Side-chain edits to a minibinder against GrpE

A lone phenylalanine sits among the leucines and valines of a largely helical site on the target, protein GrpE from Candidatus Woykebacteria. The binder has 88 residues and lays its first two helices against this surface. Every structure and outcome here is a computer prediction, unconfirmed by experiment.

Target sequence: MTKVKSEQKVKDLEAKVEELSAKWKRALADYDNLEKRVSGERELASYNVLAHLLLKLLPAVDNLAKANESLKDAGLEMVLKQFQEALRSLGVEEFGKDGDQFDPALHEAIITDETAPKDQIAQVLDSGYKIGNRVIRPAKVSVGSQK

Starting binder: GRRIRRRVVRILQRIADEIVEVLATHPNMSEIAIEVLLALLEAILEVLEEFEDDDDGEEGREERRRLRRFIRRQRRRLRAFRRAARRR

The two are predicted to dock like this:
């Protein structure tokens, strides 16, 4: 092999190494992008599962909470707290508090209360539930209409 | 997905276990309190019946089956407890 042919082969190999390196870096970037997309799809699927299950449980939980307000039963309180802790561990946030500013994105006004300050929540009737900024169920509330 | 469903099943198990503990430690619960706990157990059972058999593999299926049997057993006990409370 002449000196000229050997030098050309080295340049050809160097170009190939550079080409393969660029392809490898592209493949890594494509993999990273795919992982981000898959992660986002998993989050949405998890939200849909949680929302569906919570909506099926909520009527019973609402009745339990209302019964506990009347009875003040230590056993019901224990079960309600366990439910709230379990939801928190899944990323579910309970919301709706007397005195909060009414927000139609979070609250559903069922009744007006002429004795409470205008546009403030007078009483929470059913708690709202959300995951991050996605509302699963709005809080059902009475809203002040004081003039 | 499969991971969130397994987490949900374990949480439902913990809630069911708490109901059992409450019944054991609070024998004088009112009929209304018993009725709302029974309704919660029935709601949990309905949720569990919606899971597809092949979503979690065999271990997950067995876990759900055990929990369903456990809940059905506690539902029977609660109904008996309610009948006893009504006779007083």
């Amino acid at each position: 092999m002449t000196k000229v042919k050997s030098e050309q082969k080295v340049k050809d190999l160097e170009a190939k190494v550079e080409e393969l390196s660029a392809k490898w870096k592209r493949a890594l970037a494509d993999y990273d992008n795919l992982e981000k997309r898959v992660s986002g799809e998993r989050e949405l699927a998890s939200y849909n599962v949680l929302a569906h299950l919570l909506l099926k449980l909520l009527p019973a939980v609402d009745n339990l909470a209302k019964a506990n307000e009347s009875l003040k039963d230590a056993g019901l309180e224990m079960v309600l707290k366990q439910f709230q802790e379990a939801l928190r561990s899944l990323g579910v946030e309970e919301f709706g508090k007397d005195g909060d500013q009414f927000d139609p994105a979070l609250h559903e006004a069922i009744i007006t209360d002429e004795t409470a300050p205008k546009d403030q929540i007078a009483q929470v009737l059913d708690s709202g539930y959300k995951i991050g900024n996605r509302v699963i169920r709005p809080a059902k509330v009475s809203v002040g209409s004081q003039k | 997905g499969r991971r969130i469903r397994r987490r949900v099943v374990r949480i439902l198990q913990r809630i069911a276990d708490e109901i059992v503990e409450v019944l054991a430690t609070h024998p004088n619960m009112s009929e209304i309190a018993i009725e709302v706990l029974l309704a919660l157990l029935e709601a949990i059972l309905e949720v569990l019946e919606e899971f597809e058999d092949d979503d979690d593999g065999e271990e997950g299926r067995e876990e759900r089956r055990r929990l369903r049997r456990f809940i059905r057993r506690q539902r029977r006990r609660l109904r008996a407890f309610r009948r006893a409370a009504r006779r007083r």

Each candidate is made from the best design so far, called the working design, and compared with it. All edits are to the binder, and the residues that a binder side chain touches belong to the target.

1. Ile11, on binder helix 1, rests against target Ala86 and Leu90. Consider Ile11Leu, which leaves predicted binding about where it was. Leucine keeps both partners and also reaches Leu87, while binder Val36 loses touch with target Ala67. The gain and the loss may cancel, and the starting binder remains the working design.

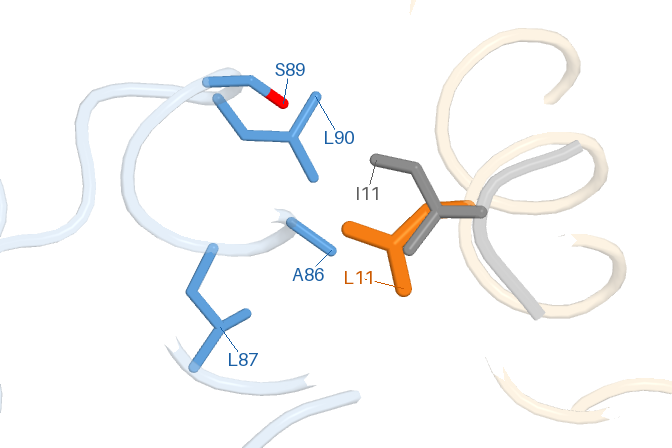
Ile11Leu beside target Ala86, Leu87, Ser89 and Leu90, with the old side chain gray, the new one orange and target residues blue. The close-ups each come from a single predicted structure, whose polar contacts are dashed; only those that persist from model to model count as bonds in the text.

2. Glu18Arg and Leu37Lys come together. Glu18 on helix 1 lies against target Met78, Val79 and Gln82, and Leu37 on helix 2 against Leu76 and Val79. The pair is worth a look, because it severely impairs predicted binding. The binder can no longer be placed reliably. Putting positive charges against a nonpolar patch is a plausible cause, though neither edit can be blamed alone. Both are dropped.

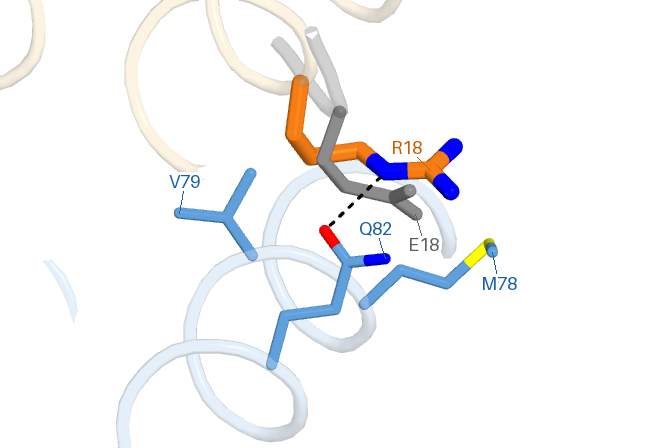
Glu18Arg with target Met78, Val79 and Gln82.

3. This candidate combines Arg5Gly on helix 1 with Ile44Lys on helix 2. Arg5 only grazes target Val49, and Ile44 only grazes Leu57. Predicted verdict: a large loss, and neither edit is kept. No dependable bound arrangement emerges, which such faint original contacts do not explain. Glycine may destabilize its helix, or lysine may disturb nonpolar packing within the binder.

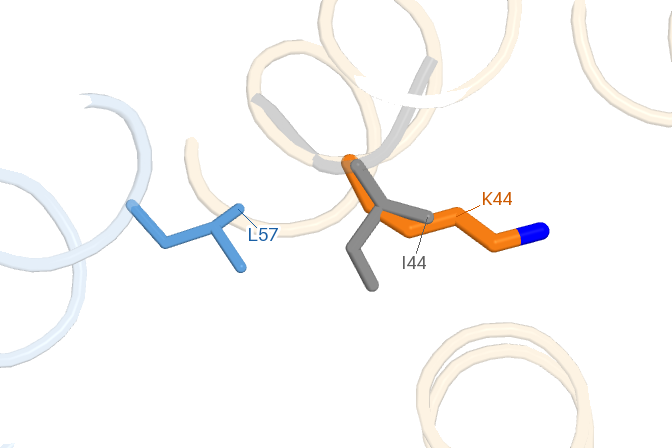
Ile44Lys next to target Leu57.

4. Val36, on helix 2, nestles among target Asn63, Leu64, Ala67 and Leu76. Consider Val36Phe, which makes modelled binding far worse. The position of the binder becomes uncertain. A hollow that suits valine probably has no room for an aromatic ring, and the surrounding helices may be unable to give way. Valine stays.

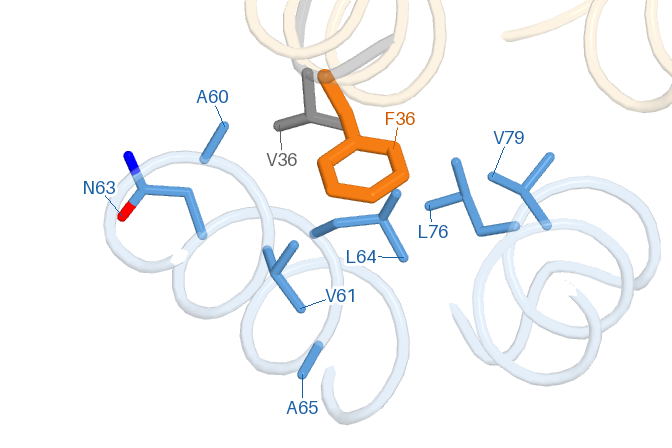
Val36Phe laid onto the earlier design's pose, among target Ala60, Val61, Asn63, Leu64, Ala65, Leu76 and Val79.

5. Met29, in the loop between the first two binder helices, leans on target Leu76. Met29Ile merits a look, because it sharply weakens predicted binding. There is no trustworthy complex to inspect. Isoleucine is also hydrophobic, so shape is the likelier problem: it is shorter and branches right beside the backbone. The edit is discarded.

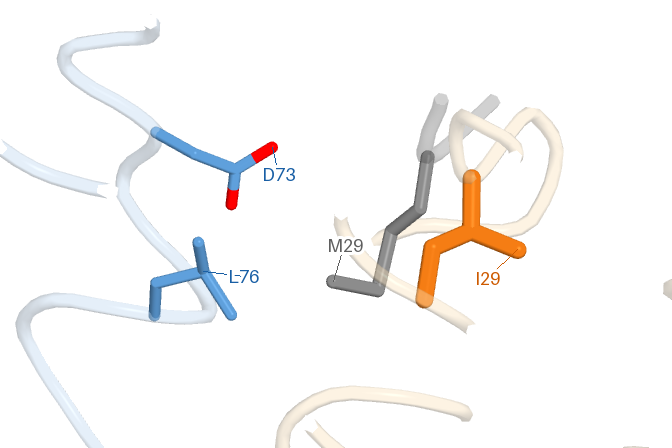
Met29Ile superimposed on the earlier design's pose, near target Asp73 and Leu76.

6. Next is Leu37Phe, at the helix 2 position that meets target Leu76 and Val79. Computed verdict: a large loss. The candidate finds no convincing placement. The ring preserves nonpolar character but is larger and flatter than leucine, and may not fit the space between the helices. Leucine stays.

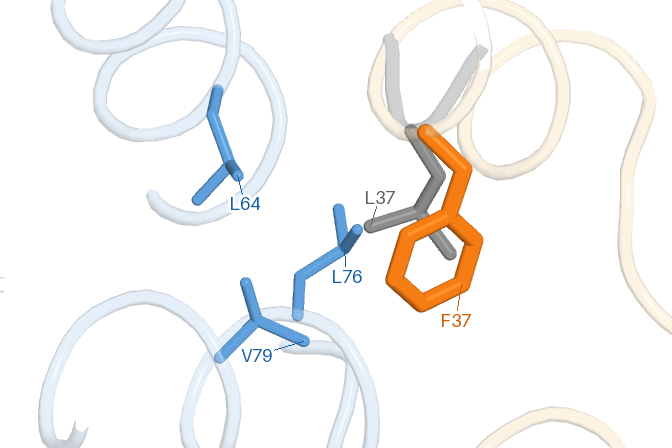
Leu37Phe overlaid on the earlier design's pose, with target Leu64, Leu76 and Val79.

7. Back in the binder loop, Met29 still touches target Leu76. Consider Met29Ala, which is predicted to worsen binding greatly. How this candidate sits on the target is unresolved. Alanine is probably too short to reach Leu76, and together with the isoleucine result this suggests a need for a long, flexible side chain. Methionine is retained.

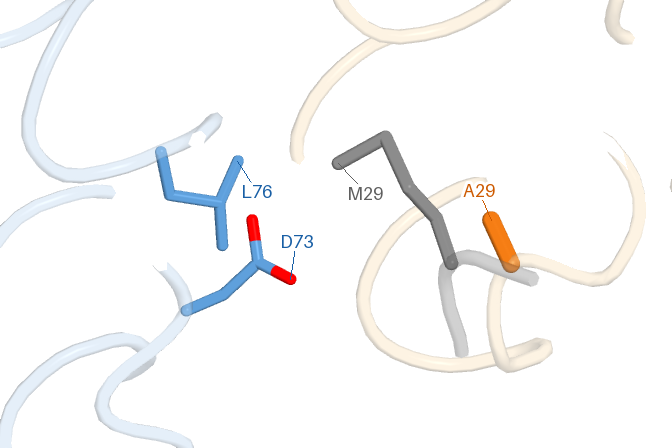
Met29Ala near target Asp73 and Leu76.

8. Arg14, on helix 1, brushes target Gln82 and Ser89. Arg14Lys is worth noting, because it hardly moves predicted binding. Lysine keeps only the glancing contact with Gln82. Exchanging one long, positive side chain for another at the edge of the interface presumably changes little, and the working design keeps arginine.

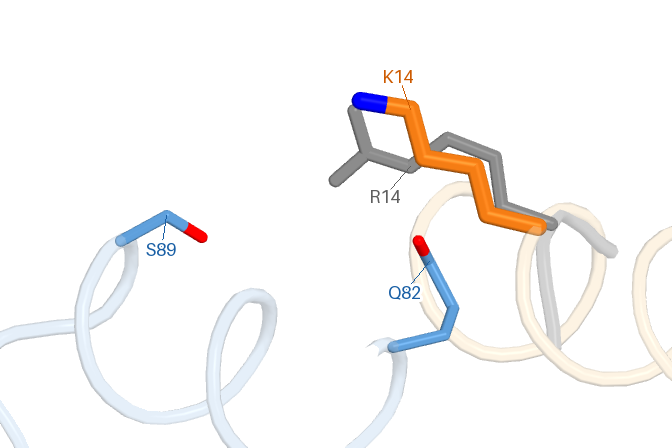
Arg14Lys with target Gln82 and Ser89.

9. Arg5Tyr changes the residue near the start of helix 1 that just skims target Val49. Predicted verdict: a gain. Tyrosine settles against Val49, turning a marginal touch into real packing. Its ring likely offers the valine a broader nonpolar face than the flexible, charged arginine does. Tyr5 enters the working design.

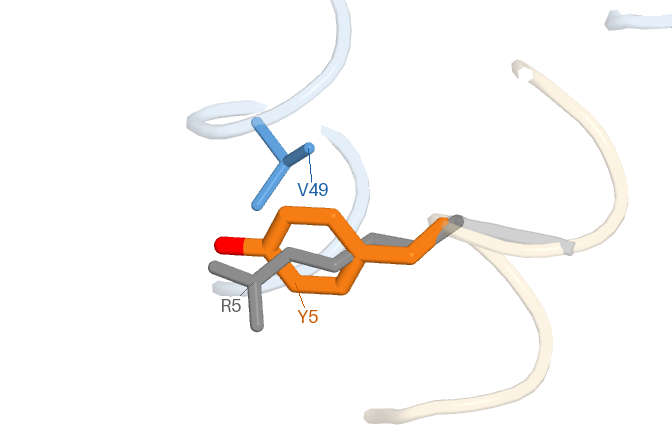
Arg5Tyr beside target Val49.

10. Leu37 on helix 2 remains against target Leu76 and Val79. Consider Leu37Met, which lowers predicted binding steeply. The bound geometry is too uncertain to give new contacts. Since phenylalanine also fares poorly, being hydrophobic seems insufficient here, and leucine's compact, forked shape may be what fits. The edit is dropped.

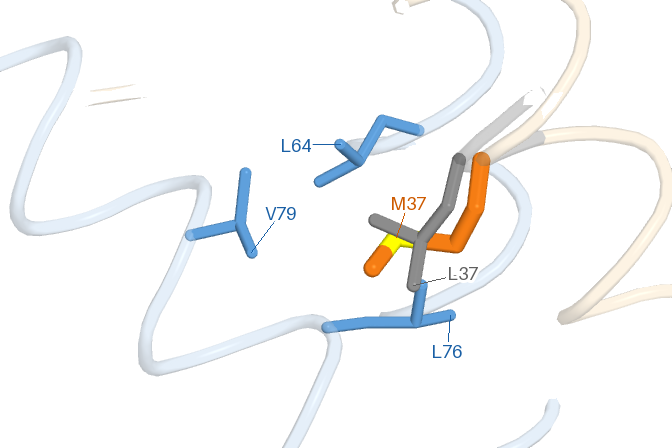
Leu37Met with target Leu64, Leu76 and Val79.

11. Ile11Leu returns, now with Tyr5 present and with Ile11 still against target Ala86 and Leu90. It deserves a second look, because it improves predicted binding. Leucine again adds Leu87. Binder Arg14 now hydrogen-bonds to target Gln82 and touches Ala86, while binder Val36 and Leu40 let go of target Leu76 and Ala60, respectively. A small shift in seating that favors helix 1 may be responsible, although the contacts do not show why Tyr5 would alter the outcome. Leu11 is carried forward.

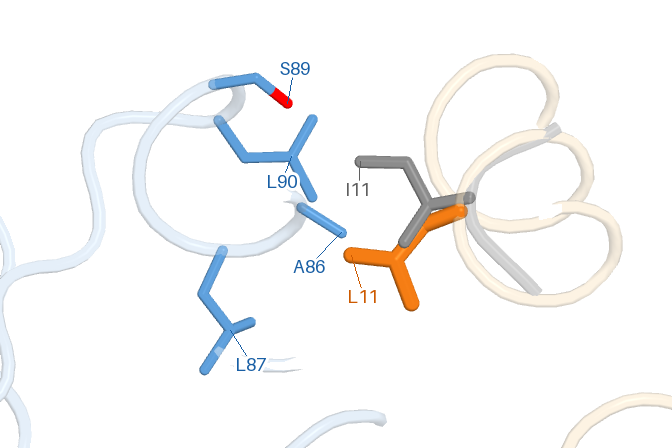
Ile11Leu among target Ala86, Leu87, Ser89 and Leu90.

12. His26Tyr edits a binder loop residue that currently rests on target Gly75. Computed verdict: neutral. Tyrosine spreads over Ala74, Gly75 and Met78, but the wider footprint brings no clear benefit, perhaps because this rim of the site stays exposed to water. Histidine stays.

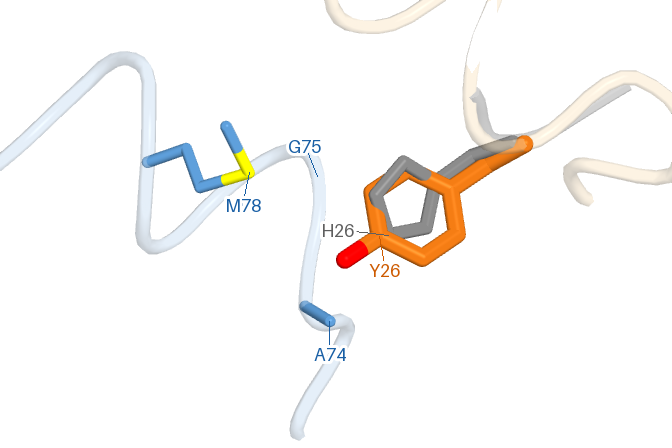
His26Tyr with target Ala74, Gly75 and Met78.

13. Glu18 on helix 1 lies across target Met78, Val79 and Gln82. Consider Glu18Trp, which makes predicted binding much poorer. Tryptophan touches only Gln82. Binder Arg14 also loses its hydrogen bond to that residue, and binder Met29 comes off target Leu76. The bulky double ring apparently cannot follow glutamate's path over Met78 and Val79, and may disturb the seating nearby. It is not kept.

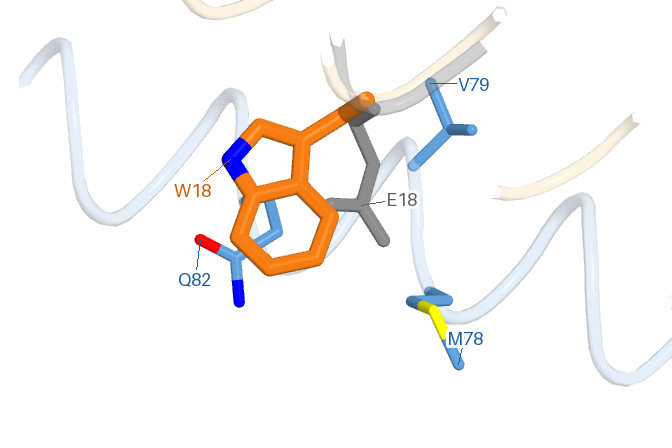
Glu18Trp with target Met78, Val79 and Gln82.

14. His26Leu again replaces the loop histidine that sits on target Gly75. It is worth a look, because modelled binding stays about level. Leucine contacts Ala74 instead, and binder Met29 slips off target Leu76. With histidine, tyrosine and leucine faring alike, position 26 seems to contribute little. The working design is unchanged.

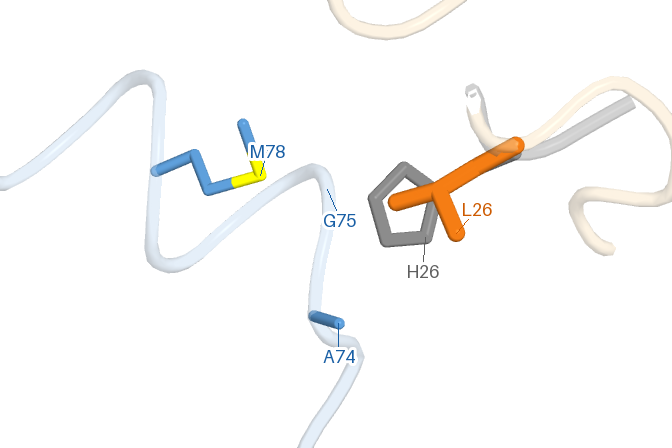
His26Leu near target Ala74, Gly75 and Met78.

15. Ile4Met and Glu50Arg are tested together. Ile4 on helix 1 touches target Val49 and Leu50. Glu50 on helix 2 hydrogen-bonds to target His52 and lies against Lys56, with which it forms a salt bridge. Predicted verdict: a large loss. No reliable complex results. Reversing the charge beside Lys56 would be expected to replace attraction with repulsion, but the methionine may contribute too, and the two effects cannot be separated. Neither edit is kept.

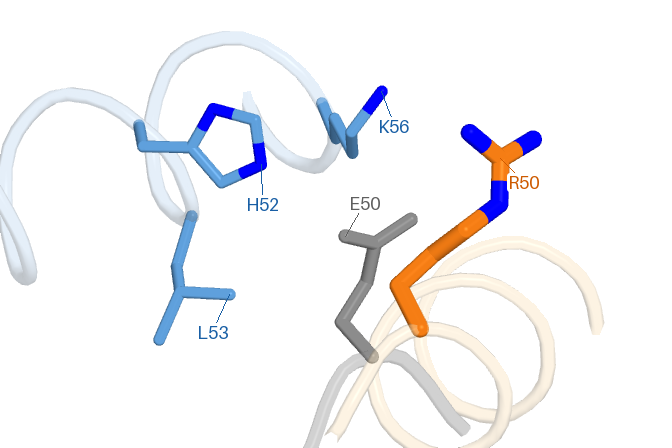
Glu50Arg with target His52, Leu53 and Lys56.

16. Ile19, on helix 1, presses on target Val79. Consider Ile19Leu, which greatly reduces predicted binding. The binder's placement becomes doubtful, so contacts offer no explanation. The two residues are the same size and differ in where they branch, which hints at a close fit against Val79 or within the binder itself. Isoleucine stays.

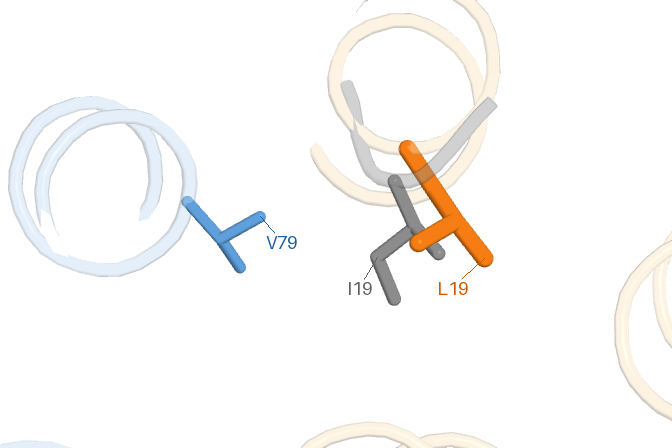
Ile19Leu beside target Val79.

17. Ile15Thr and Glu18Leu fall about a turn apart on helix 1. Ile15 touches target Phe83, and Glu18 covers Met78, Val79 and Gln82. The pair merits a look, because it strengthens predicted binding. Thr15 gives up Phe83 and hydrogen-bonds to Gln82, while Leu18 keeps all of glutamate's partners. Elsewhere, binder Val36 regains target Asn63, Ala67 and Leu76, binder Arg14 loses its bond to Gln82 and its contact with Ala86, and binder Val22 leaves Met78. Leucine probably suits the nonpolar Met78 and Val79 better than a carboxylate does, and threonine supplies a polar partner for Gln82, but neither edit is tested alone. Both join the working design.

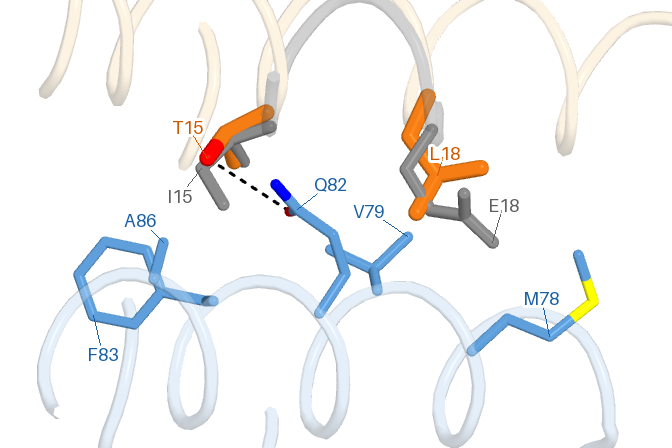
Glu18Leu and Ile15Thr with target Met78, Val79, Gln82, Phe83 and Ala86.

18. Met29Arg puts a charge at the binder loop position that leans on target Leu76. Computed verdict: neutral. Arginine turns from Leu76 to Asp73, lying against it and forming a salt bridge. Unlike isoleucine or alanine, it shares methionine's length and flexibility, and the new ion pair may offset the lost nonpolar contact. The working design keeps methionine.

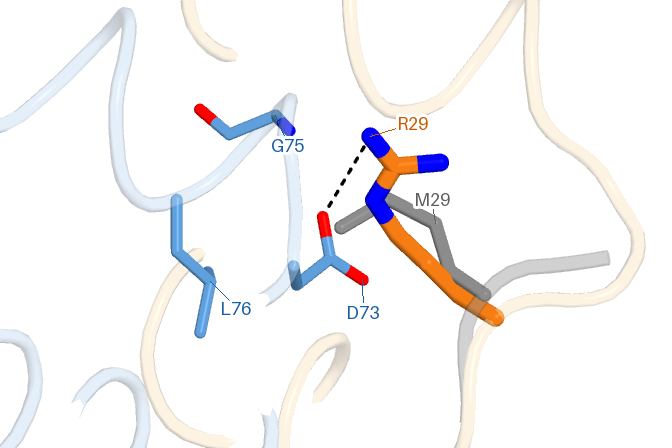
Met29Arg with target Asp73, Gly75 and Leu76.

The best design overall is candidate 17, which carries Arg5Tyr, Ile11Leu, Ile15Thr and Glu18Leu. Its predicted binding is far better than that of the starting binder, and its interface is modelled with confidence.

Final binder: GRRIYRRVVRLLQRTADLIVEVLATHPNMSEIAIEVLLALLEAILEVLEEFEDDDDGEEGREERRRLRRFIRRQRRRLRAFRRAARRR

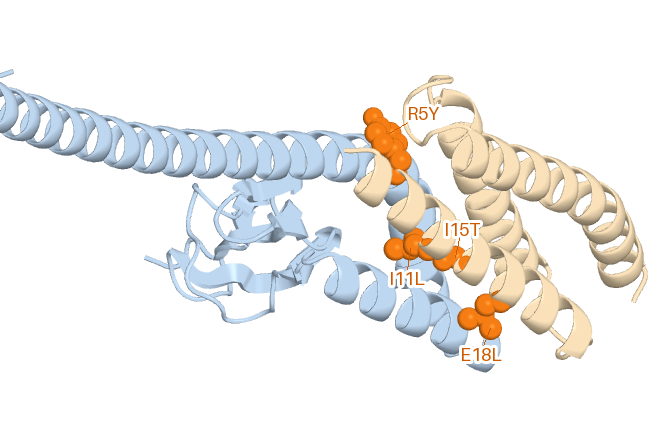
The whole final complex, with the target pale blue, the binder pale orange and the side chains that differ from the start as orange spheres.

Against this target, the predictions favor two helices bearing closely fitted, mostly aliphatic side chains. At the center, binder Ile19 and Leu37 meet target Val79, and binder Val36 and Leu37 meet target Leu76. These are best left as they are, since even Ile19Leu and Leu37Met are costly. Binder Val8, Val22, Ile32, Ala33, Leu40, Val47 and Phe51 extend the nonpolar face, though no candidate tests them.

Along helix 1, the predictions prefer tyrosine at position 5 against target Val49 and, with that tyrosine present, leucine at 11 against Ala86 and Leu90. They also favor Thr15 and Leu18 as a pair, offering a hydroxyl to target Gln82 and a nonpolar surface to Met78 and Val79. Polar contacts line the edge: binder Arg7 bonds to the backbone of target Ser89, and binder Glu50 pairs with target His52 and Lys56, where an acidic residue looks the safer choice. Binder position 29 appears to need a long, flexible chain such as methionine or arginine, whereas 14 and 26 tolerate the replacements tried.

The predictions argue against large rings at binder positions 18, 36 and 37, and against short or beta-branched residues at 29. They also caution against new positive charges at 18, 37, 44 and 50, although that evidence comes only from paired edits.